Researcher: The target is enoyl-CoA hydratase from Gammaproteobacteria, possibly a single domain of it: MPQDLICHHENDGIHHIALNRPKKRNALNIAMMKSLTALLNTINAINTSKGILITANGPAFSAGADLSEMKERPSEITHALLDLVAALEKNQLMMNIMIEEDVFAGAHILIGFAHSVMALESVRFKLPEVERGIWPFLVMSVLKRSMPHKHAWKMMLTAKALDATKACHYGLISDVEDSKDALNQRVNEWSQMVRSLDVTTVKRATHAWSKLDELSYVDGHSMCGKLLLETLQHSEATSLLDF
The starting design is a 94-residue minibinder: SMTEADRLEEGNGILSAIRIGLRLVDKHRNNPENVKAIIQHMIGLTEMMIRDDLTPDEAKEVKRLLKAVKESKSDKEKVALLRQIAAVSAEILS

Predicted structure:
């Protein structure tokens, strides 16, 4: 039987998605990206979904886009990657990523769309594209929104690895833990917190977050004011105000 | 680079997503709204697989089964037909 490139299970509304191409350091090939895209869209359609946790099986979190497919099928792999980005942008569920191994190149796109990213202190973050005569254009778009401009440019220009403590300090990731047990505990706490949230409110928040980049300052405030009013008019949000 | 044998070992990404959808239908079987939503997404995934991963000759049986899914009035029957689509597609892609 062919090995699944993505493993999935759901526990009380948290969908665990594991990258599962360890023999190729979890390089994102067309098949894996299509599976991720399809799964993200399916999970978002289930009205009892509450959150997403992404992990990876193998010696790296992900090596980034599959280099042989970039060479052999550049149009196809580019379209698969853009479809994945669209699914990540449309995702309305809280998304966490648990990182135990190094992250390369296009894999940073997942990080940029996550609402939380938790890594072991030993993890390194690297954009090697310039060493190959190419540029991390989609990652660049994500980094512009994720970390200070000068550090993002340094990472892209130098291809030098960024350690987890600096990645957290710059805002690329949200948490660093020095042991797997501490990391697991932090991830479990996150999942419990997400299960306790009003999912309608969270979906409004993530949708608004995505749209704010397209709106003027005034129009964005108007949209957010309307969403606040809609949220206050629902009974679950009103009950949380009864402190 | 990957050999042909390595690629055969890794399977098809869309078919893998359809199989996950079938497991999700089973898990959510007591929630009709979730079942209907998952079915609609598996229909779309099947259409994508036909377009991207099957030749016209390979797709003939899968297209016939998909038409039956769309025409069925029963969610239970739609799921049974989607299981047949997964089985036929696995045979074709193996």
């Amino acid at each position: 039987m062919p090995q699944d490139l993505i493993c999935h299970h759901e526990n009380d509304g948290i969908h665990h998605i594991a990258l599962n191409r360890p023999k190729k350091r979890n390089a994102l090939n067309i098949a894996m990206m299509k599976s991720l895209t399809a799964l993200l869209n399916t999970i978002n359609a289930i009205n009892t979904s509450k959150g997403i946790l992404i992990t990876a099986n193998g010696p790296a979190f992900s090596a980034g886009a599959d280099l042989s497919e970039m060479k052999e099928r550049p149009s196809e792999i580019t379209h698969a990657l853009l479809d994945l980005v669209a699914a990540l942008e449309k995702n309305q569920l809280m998304m966490n990523i648990m990182i135990e191994e190094d992250v390369f190149a296009g894999a940073h796109i997942l990080i940029g769309f996550a609402h939380s990213v938790m890594a072991l202190e030993s993890v390194r973050f690297k954009l090697p594209e310039v060493e190959r005569g190419i540029w991390p254009f989609l990652v660049m778009s994500v980094l512009k929104r994720s970390m200070p401009h000068k550090h993002a440019w340094k990472m892209m220009l130098t291809a030098k690895a960024l350690d987890a403590t600096k990645a957290c300090h710059y805002g690329l990731i949200s948490d660093v833990e020095d042991s797997k047990d501490a990391l697991n505990q932090r991830v479990n706490e996150w999942s419990q917190m997400v299960r306790s949230l009003d999912v309608t409110t969270v979906k409004r928040a993530t949708h608004a977050w995505s749209k704010l980049d397209e709106l003027s300052y005034v129009d964005g405030h108007s949209m957010c004011g309307k969403l606040l009013l809609e949220t206050l008019q629902h009974s679950e949000a009103t009950s949380l105000l009864d402190f | 680079s990957m050999t042909e044998a390595d690629r055969l070992e890794e399977g098809n990404g869309i078919l893998s997503a359809i199989r996950i959808g079938l497991r999700l239908v089973d898990k959510h079987r007591n929630n009709p709204e979730n079942v209907k939503a998952i079915i609609q997404h598996m229909i779309g995934l099947t259409e994508m697989m036909i377009r991207d991963d099957l030749t016209p000759d390979e797709a003939k049986e899968v297209k016939r089964l998909l038409k039956a899914v769309k025409e069925s009035k029963s969610d239970k029957e739609k799921v049974a037909l989607l299981r047949q689509i997964a089985a036929v597609s696995a045979e074709i892609l193996s």
Every structure and every effect discussed here is a model's computation; none has been tested at the bench.

Researcher: The first substitution is E10A. Binder E10 sits on helix 1, where it packs against the target's L5 and R21, forms a salt bridge with R21 and hydrogen-bonds to N29. What happens when that side chain is cut back to a methyl group?

Modeller: Predicted affinity stays about level, so the working design remains the starting one. A10 only grazes the target's I30, A31 and K34. Nearby, binder D6 picks up a salt bridge with target R73, and binder E9 a hydrogen bond to N29. Those gains may offset the lost charge pairing.

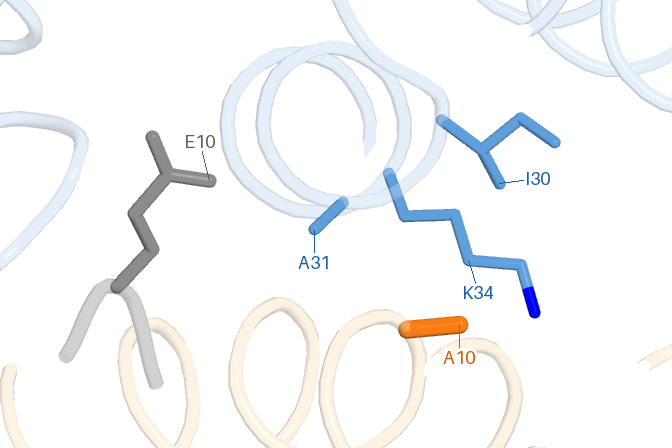
Close-up of E10A, with the old side chain in gray, the new one in orange and target residues I30, A31 and K34 in blue. Dashes in these pictures mark polar contacts in a single prediction; the discussion ignores those that don't recur across predictions.

Researcher: Next round, G13R. G13 is also on helix 1, lying close to the target's A31 and S35 with little real contact. What does a long, charged side chain do there?

Modeller: It is expected to hurt badly, and G13 stays. The model can't place R13 with any confidence, so there are no new contacts to read. The likely problem is size: arginine is far larger than glycine, and this helix already runs close to the target.

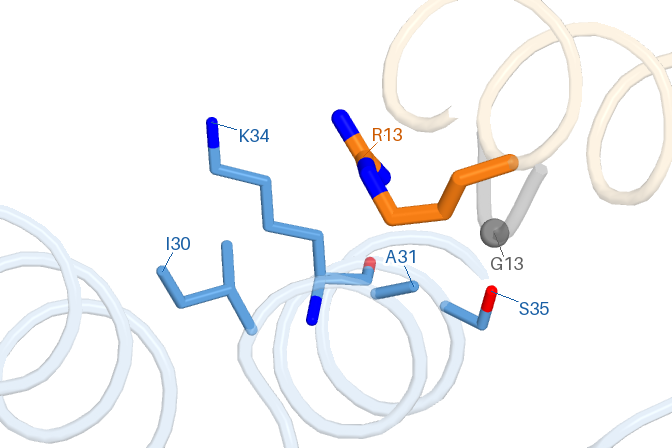
Close-up of G13R, with target residues I30, A31, K34 and S35.

Researcher: Now E9K, which reverses a charge. Binder E9 makes a salt bridge with target K23, and its backbone hydrogen-bonds to the backbone of Q3.

Modeller: The model sees next to no difference, and the substitution isn't carried forward. K9 makes only light contact with the target's P2 and Q3. Lysine can't form a salt bridge with another lysine, so that link is gone, yet the prediction hardly moves. The E9 pairing probably contributes little in this design.

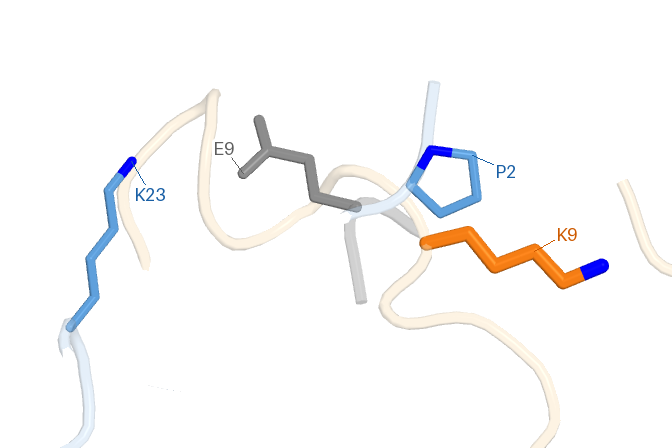
Close-up of E9K, with target residues P2 and K23.

Researcher: On to helix 2 and A37G. A37 packs on the target's A45, so one small residue meets another. Does removing a single methyl group matter?

Modeller: Yes: the design is less likely to bind, by the model, and A37 is kept. G37 hardly reaches A45. The far end of helix 1 also rearranges, with binder D6 now bridging to target R73 while E9 loses its contacts with Q3 and K23. The simplest inference is that the methyl group fills a space that glycine leaves empty.

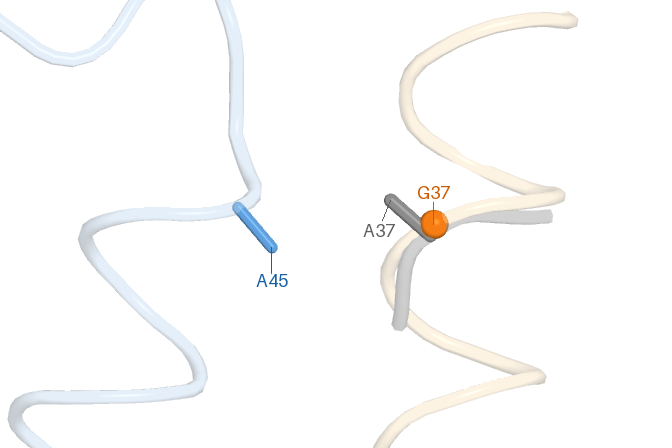
Close-up of A37G, with target residue A45.

Researcher: This round has two substitutions together, L24F and K27E, both on helix 1. L24 packs on the target's H8 and I46. K27 packs on target E10 and hydrogen-bonds to its backbone.

Modeller: Predicted affinity falls steeply, and neither change is kept. F24 touches more of the target than leucine did, reaching H8, H15, T42 and I46, but the whole binder shifts in its pose. E27 now sits near target E10, and two negative charges should repel. With both changes made at once, this round can't say which does the damage.

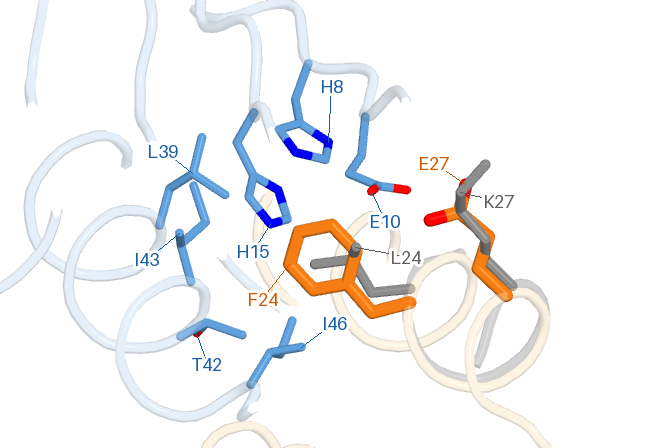
Close-up of L24F and K27E, with target residues H8, E10, H15, L39, T42, I43 and I46.

Researcher: Another pair: D53Y and R83K. D53, on helix 2, makes a salt bridge with target K34. R83, on helix 4, has no steady contact with the target.

Modeller: This pair is expected to help, and both substitutions enter the working design. Y53 packs on K34, exchanging a charge pairing for contact with a broad aromatic ring. K83 touches nothing steadily, just as R83 did. Tyrosine is the likelier source of the gain, but the two were never separated. The end of helix 1 resettles as it did with A37G, so that rearrangement doesn't by itself signal a better or worse design.

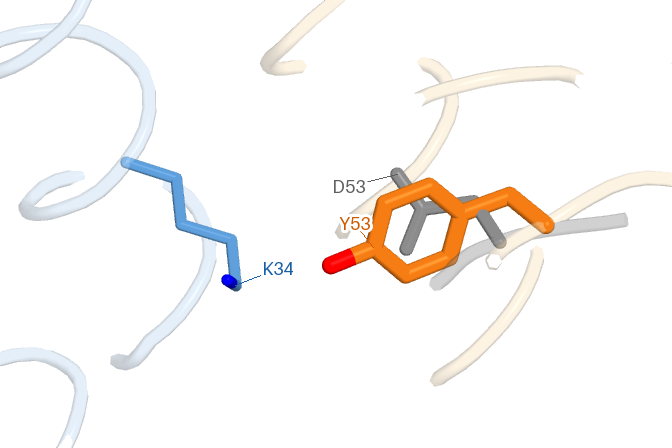
Close-up of D53Y, with target residue K34.

Researcher: Working from the design with Y53 and K83, the next round combines L24I and N31M. L24 still packs on H8 and I46 of the target. N31, in the loop after helix 1, comes near N47 and T48 without gripping them.

Modeller: The model marks this down heavily, so L24 and N31 both stay. I24 keeps the same two partners, and M31 gains packing on T48. Judged by contacts alone, the design should have held up, so they don't explain the drop. Nor can the blame be divided between the two changes.

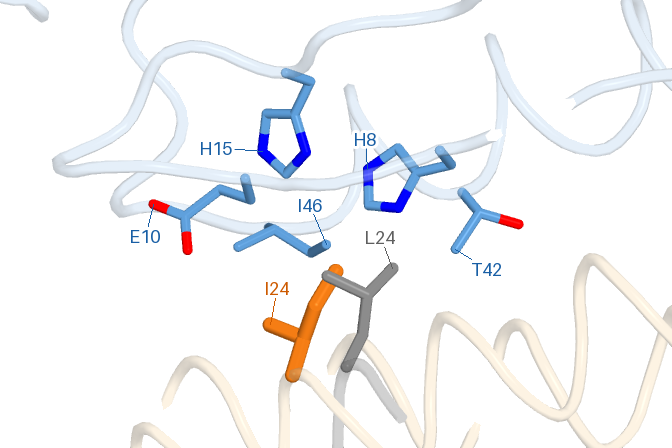
Close-up of L24I, with target residues H8, E10, H15, T42 and I46.

Researcher: Then H28E. H28 lies toward the end of helix 1 and hydrogen-bonds to the target's E10.

Modeller: It is predicted to bind less well, and H28 is retained. E28 turns to other partners, packing on I46 and hydrogen-bonding to T48, while the link to target E10 disappears. A glutamate has the same negative charge as E10, which makes it a poor replacement there, and the new contacts don't seem to make up for it.

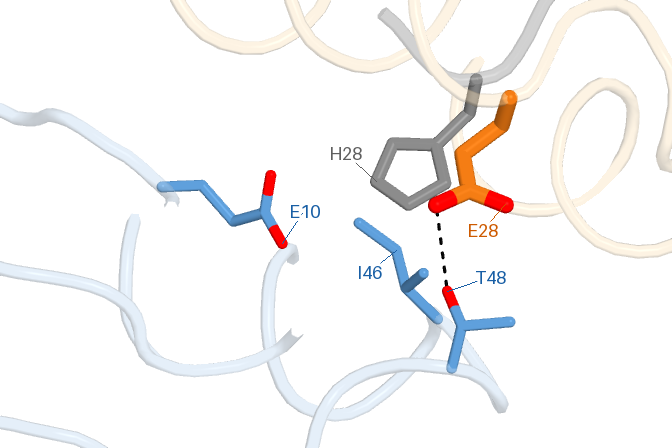
Close-up of H28E, with target residues E10, I46 and T48.

Researcher: Two conservative swaps come next, M2I and I38L. M2, near the start of the chain, just brushes the target's R73 and E76. I38, on helix 2, packs on I46.

Modeller: Taken together they leave the prediction essentially unchanged, and the working design keeps M2 and I38. I2 packs on R73, and L38 holds the same contact with I46. Isoleucine and leucine are alike in size and greasiness, which fits the flat result.

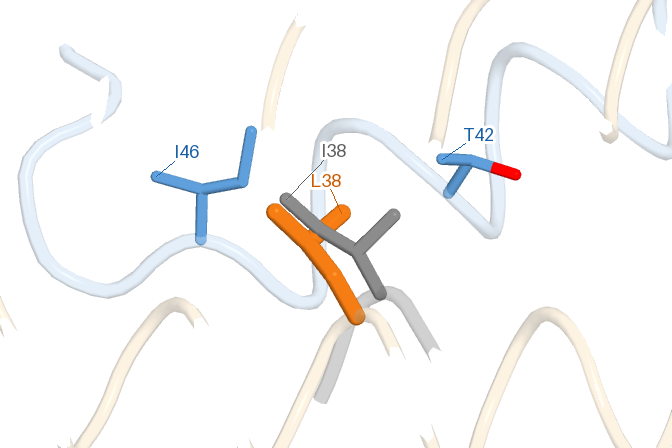
Close-up of I38L, with target residues T42 and I46.

Researcher: S1T and N34P are paired in this round. S1 lies loosely near R73 and E76. N34, on helix 2, packs on the target's I46 and hydrogen-bonds to N47, including its backbone, and to T48.

Modeller: By the model, this pair is much less likely to bind, and both originals stay. P34 still packs on I46 and N47, but every hydrogen bond from position 34 is lost, since proline's side chain has no polar group to offer. T1 makes no steady contact at all. The lost polar links are the probable cause, though S1T came along too.

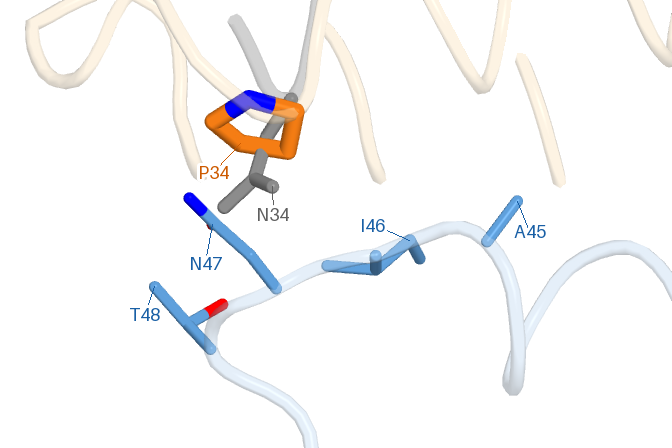
Close-up of N34P, with target residues A45, I46, N47 and T48.

Researcher: I20Y now. I20 sits mid-helix on helix 1, packed on the target's H8 and L39. Tyrosine would bring an aromatic ring and a hydroxyl group.

Modeller: A large predicted loss, so I20 remains. Y20 does make more contacts of its own: it packs on H8, H9, L39 and I43 and hydrogen-bonds to H15. Its neighbours pay for them, as L24 loses H8, H28 loses E10 and A37 loses A45. The ring is probably too big to fit without disturbing the residues around it.

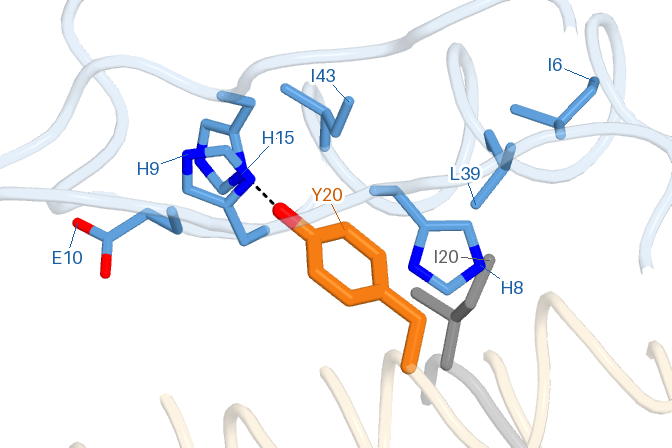
Close-up of I20Y, with target residues I6, H8, H9, E10, H15, L39 and I43.

Researcher: Next, D6G with I14L. In the working design, D6 forms a salt bridge with target R73 but also sits near E69, which shares its negative charge. I14 only skims K34.

Modeller: Predicted affinity barely changes, and neither substitution is adopted. G6 has no steady contact, and L14 lightly touches K34 and S35. For D6, attraction to R73 and repulsion from E69 may roughly cancel, though a small effect from I14L could be hidden in the same result.

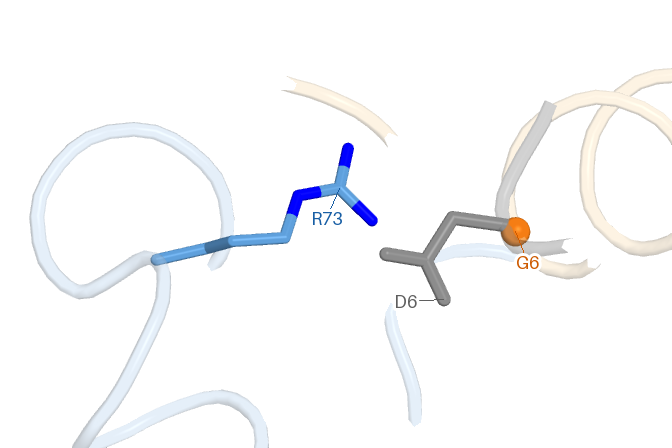
Close-up of D6G, with target residue R73.

Researcher: Position 34 again, this time N34R alone. N34 has the same partners as before: I46, N47 and T48. Arginine is polar too, but longer and positively charged.

Modeller: The design is expected to suffer badly, and N34 is kept. The model has no trustworthy placement for R34, so its contacts can't be described. Being polar is evidently not enough here; the extra length and charge probably don't suit a spot that a compact asparagine fills.

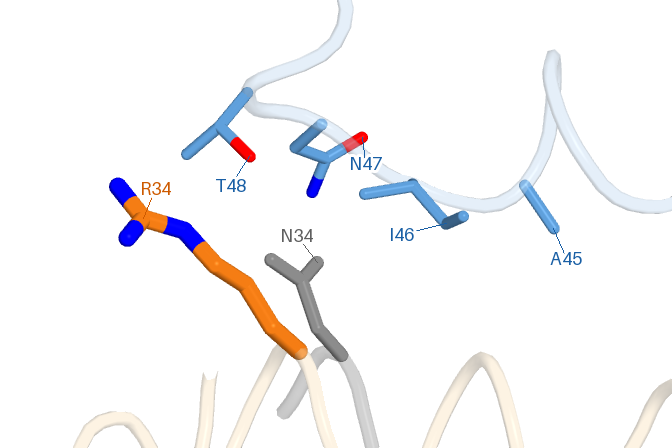
Close-up of N34R, with target residues A45, I46, N47 and T48.

Researcher: L24F returns without K27E, on the current working design. L24 packs on H8 and I46. How does phenylalanine do by itself?

Modeller: Poorly: predicted affinity drops a long way, and leucine stays. F24 packs on E10, H15 and I46 of the target but lets go of H8. Elsewhere, G13's backbone loses its hydrogen bond to S35. So phenylalanine is harmful without any help from K27E, most likely because the ring is too bulky for this site.

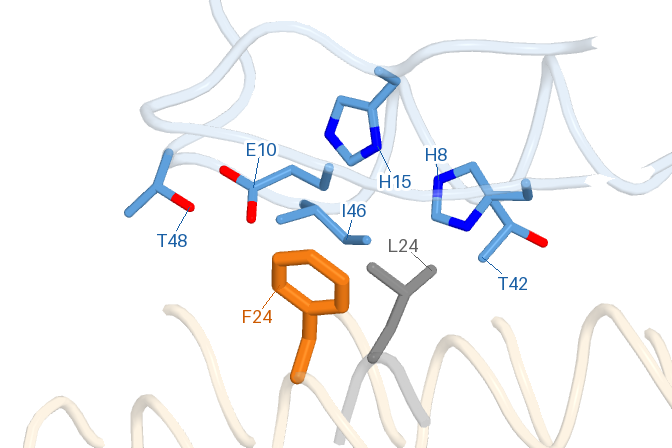
Close-up of L24F, with target residues H8, E10, H15, T42, I46 and T48.

Researcher: H41Q is next. H41, on helix 2, packs on the target's N41, T42 and A45.

Modeller: The model favors it, and Q41 joins Y53 and K83 in the working design. Q41 packs on T42 and A45 and gives up N41, with no new contact to show for it. The contacts therefore don't explain the gain. Glutamine is uncharged and has no ring, but linking that to the improvement would be a guess.

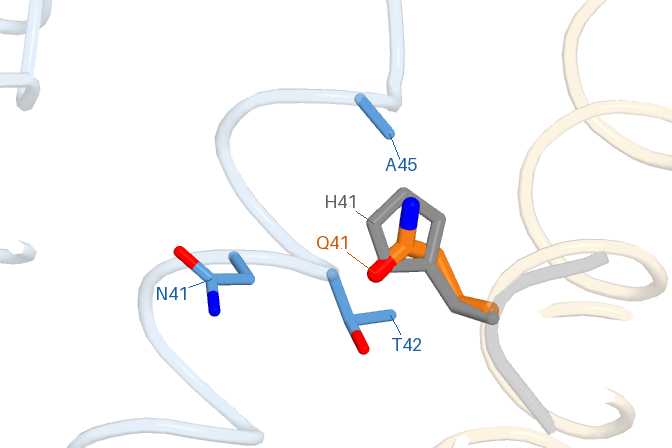
Close-up of H41Q, with target residues N41, T42 and A45.

Researcher: And G13Y? G13's backbone hydrogen-bonds to target S35 in the working design.

Modeller: That is a predicted step backward, so glycine holds its place. Y13 packs on L5 and A31, but the hydrogen bond to S35 is gone, and binder E9 loses its contacts with N29 and A31. A large ring probably disturbs the close approach that glycine permits.

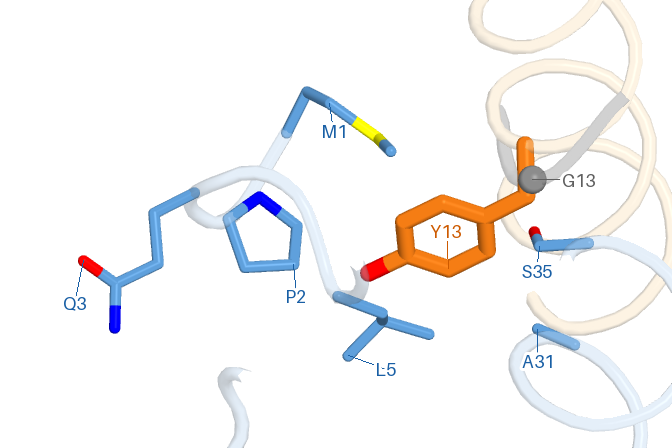
Close-up of G13Y, with target residues M1, P2, Q3, L5, A31 and S35.

Researcher: Where does that leave the working design?

Modeller: It is the best of the run: the starting design plus D53Y, R83K and H41Q, with predicted affinity far above the start. Its sequence is: SMTEADRLEEGNGILSAIRIGLRLVDKHRNNPENVKAIIQQMIGLTEMMIRDYLTPDEAKEVKRLLKAVKESKSDKEKVALLKQIAAVSAEILS

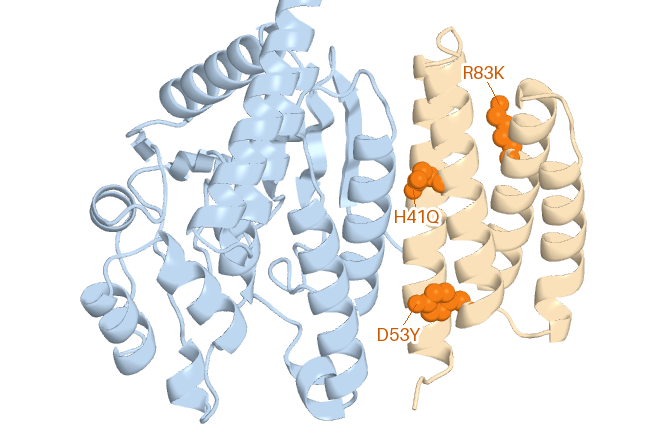
The whole final complex, with the target in pale blue, the binder in pale orange and the side chains that differ from the start as orange spheres.

Researcher: So what does this target want from a binder?

Modeller: The predictions favor a greasy, closely fitted center. L24 and I20 pack on the target's H8, with I46 and L39 beside it, and both positions want a mid-sized aliphatic side chain. Aromatic rings there are predicted to cost a lot, even when they add contacts. Isoleucine at 24 also did badly, though only alongside N31M. I38 faces I46 and seems to accept leucine, while A37 should keep its small methyl group against A45.

Around that center, polar residues need to match their partners. N34 should stay asparagine for N47 and T48, and H28 suits the target's E10 better than an acid does. K27 also contacts E10, but its replacement was only tried together with L24F. G13 should stay glycine, because both larger residues tried there hurt.

Near K34, tyrosine at 53 looks favorable, with the caveat that R83K came with it. Glutamine at 41 is preferred over histidine, for reasons the contacts don't reveal. Positions 9 and 10 look forgiving, and so does 6, though it was tested only with I14L. Above all, avoid bulk where the helices run close to the target, and don't take a longer list of contacts as proof of a better binder.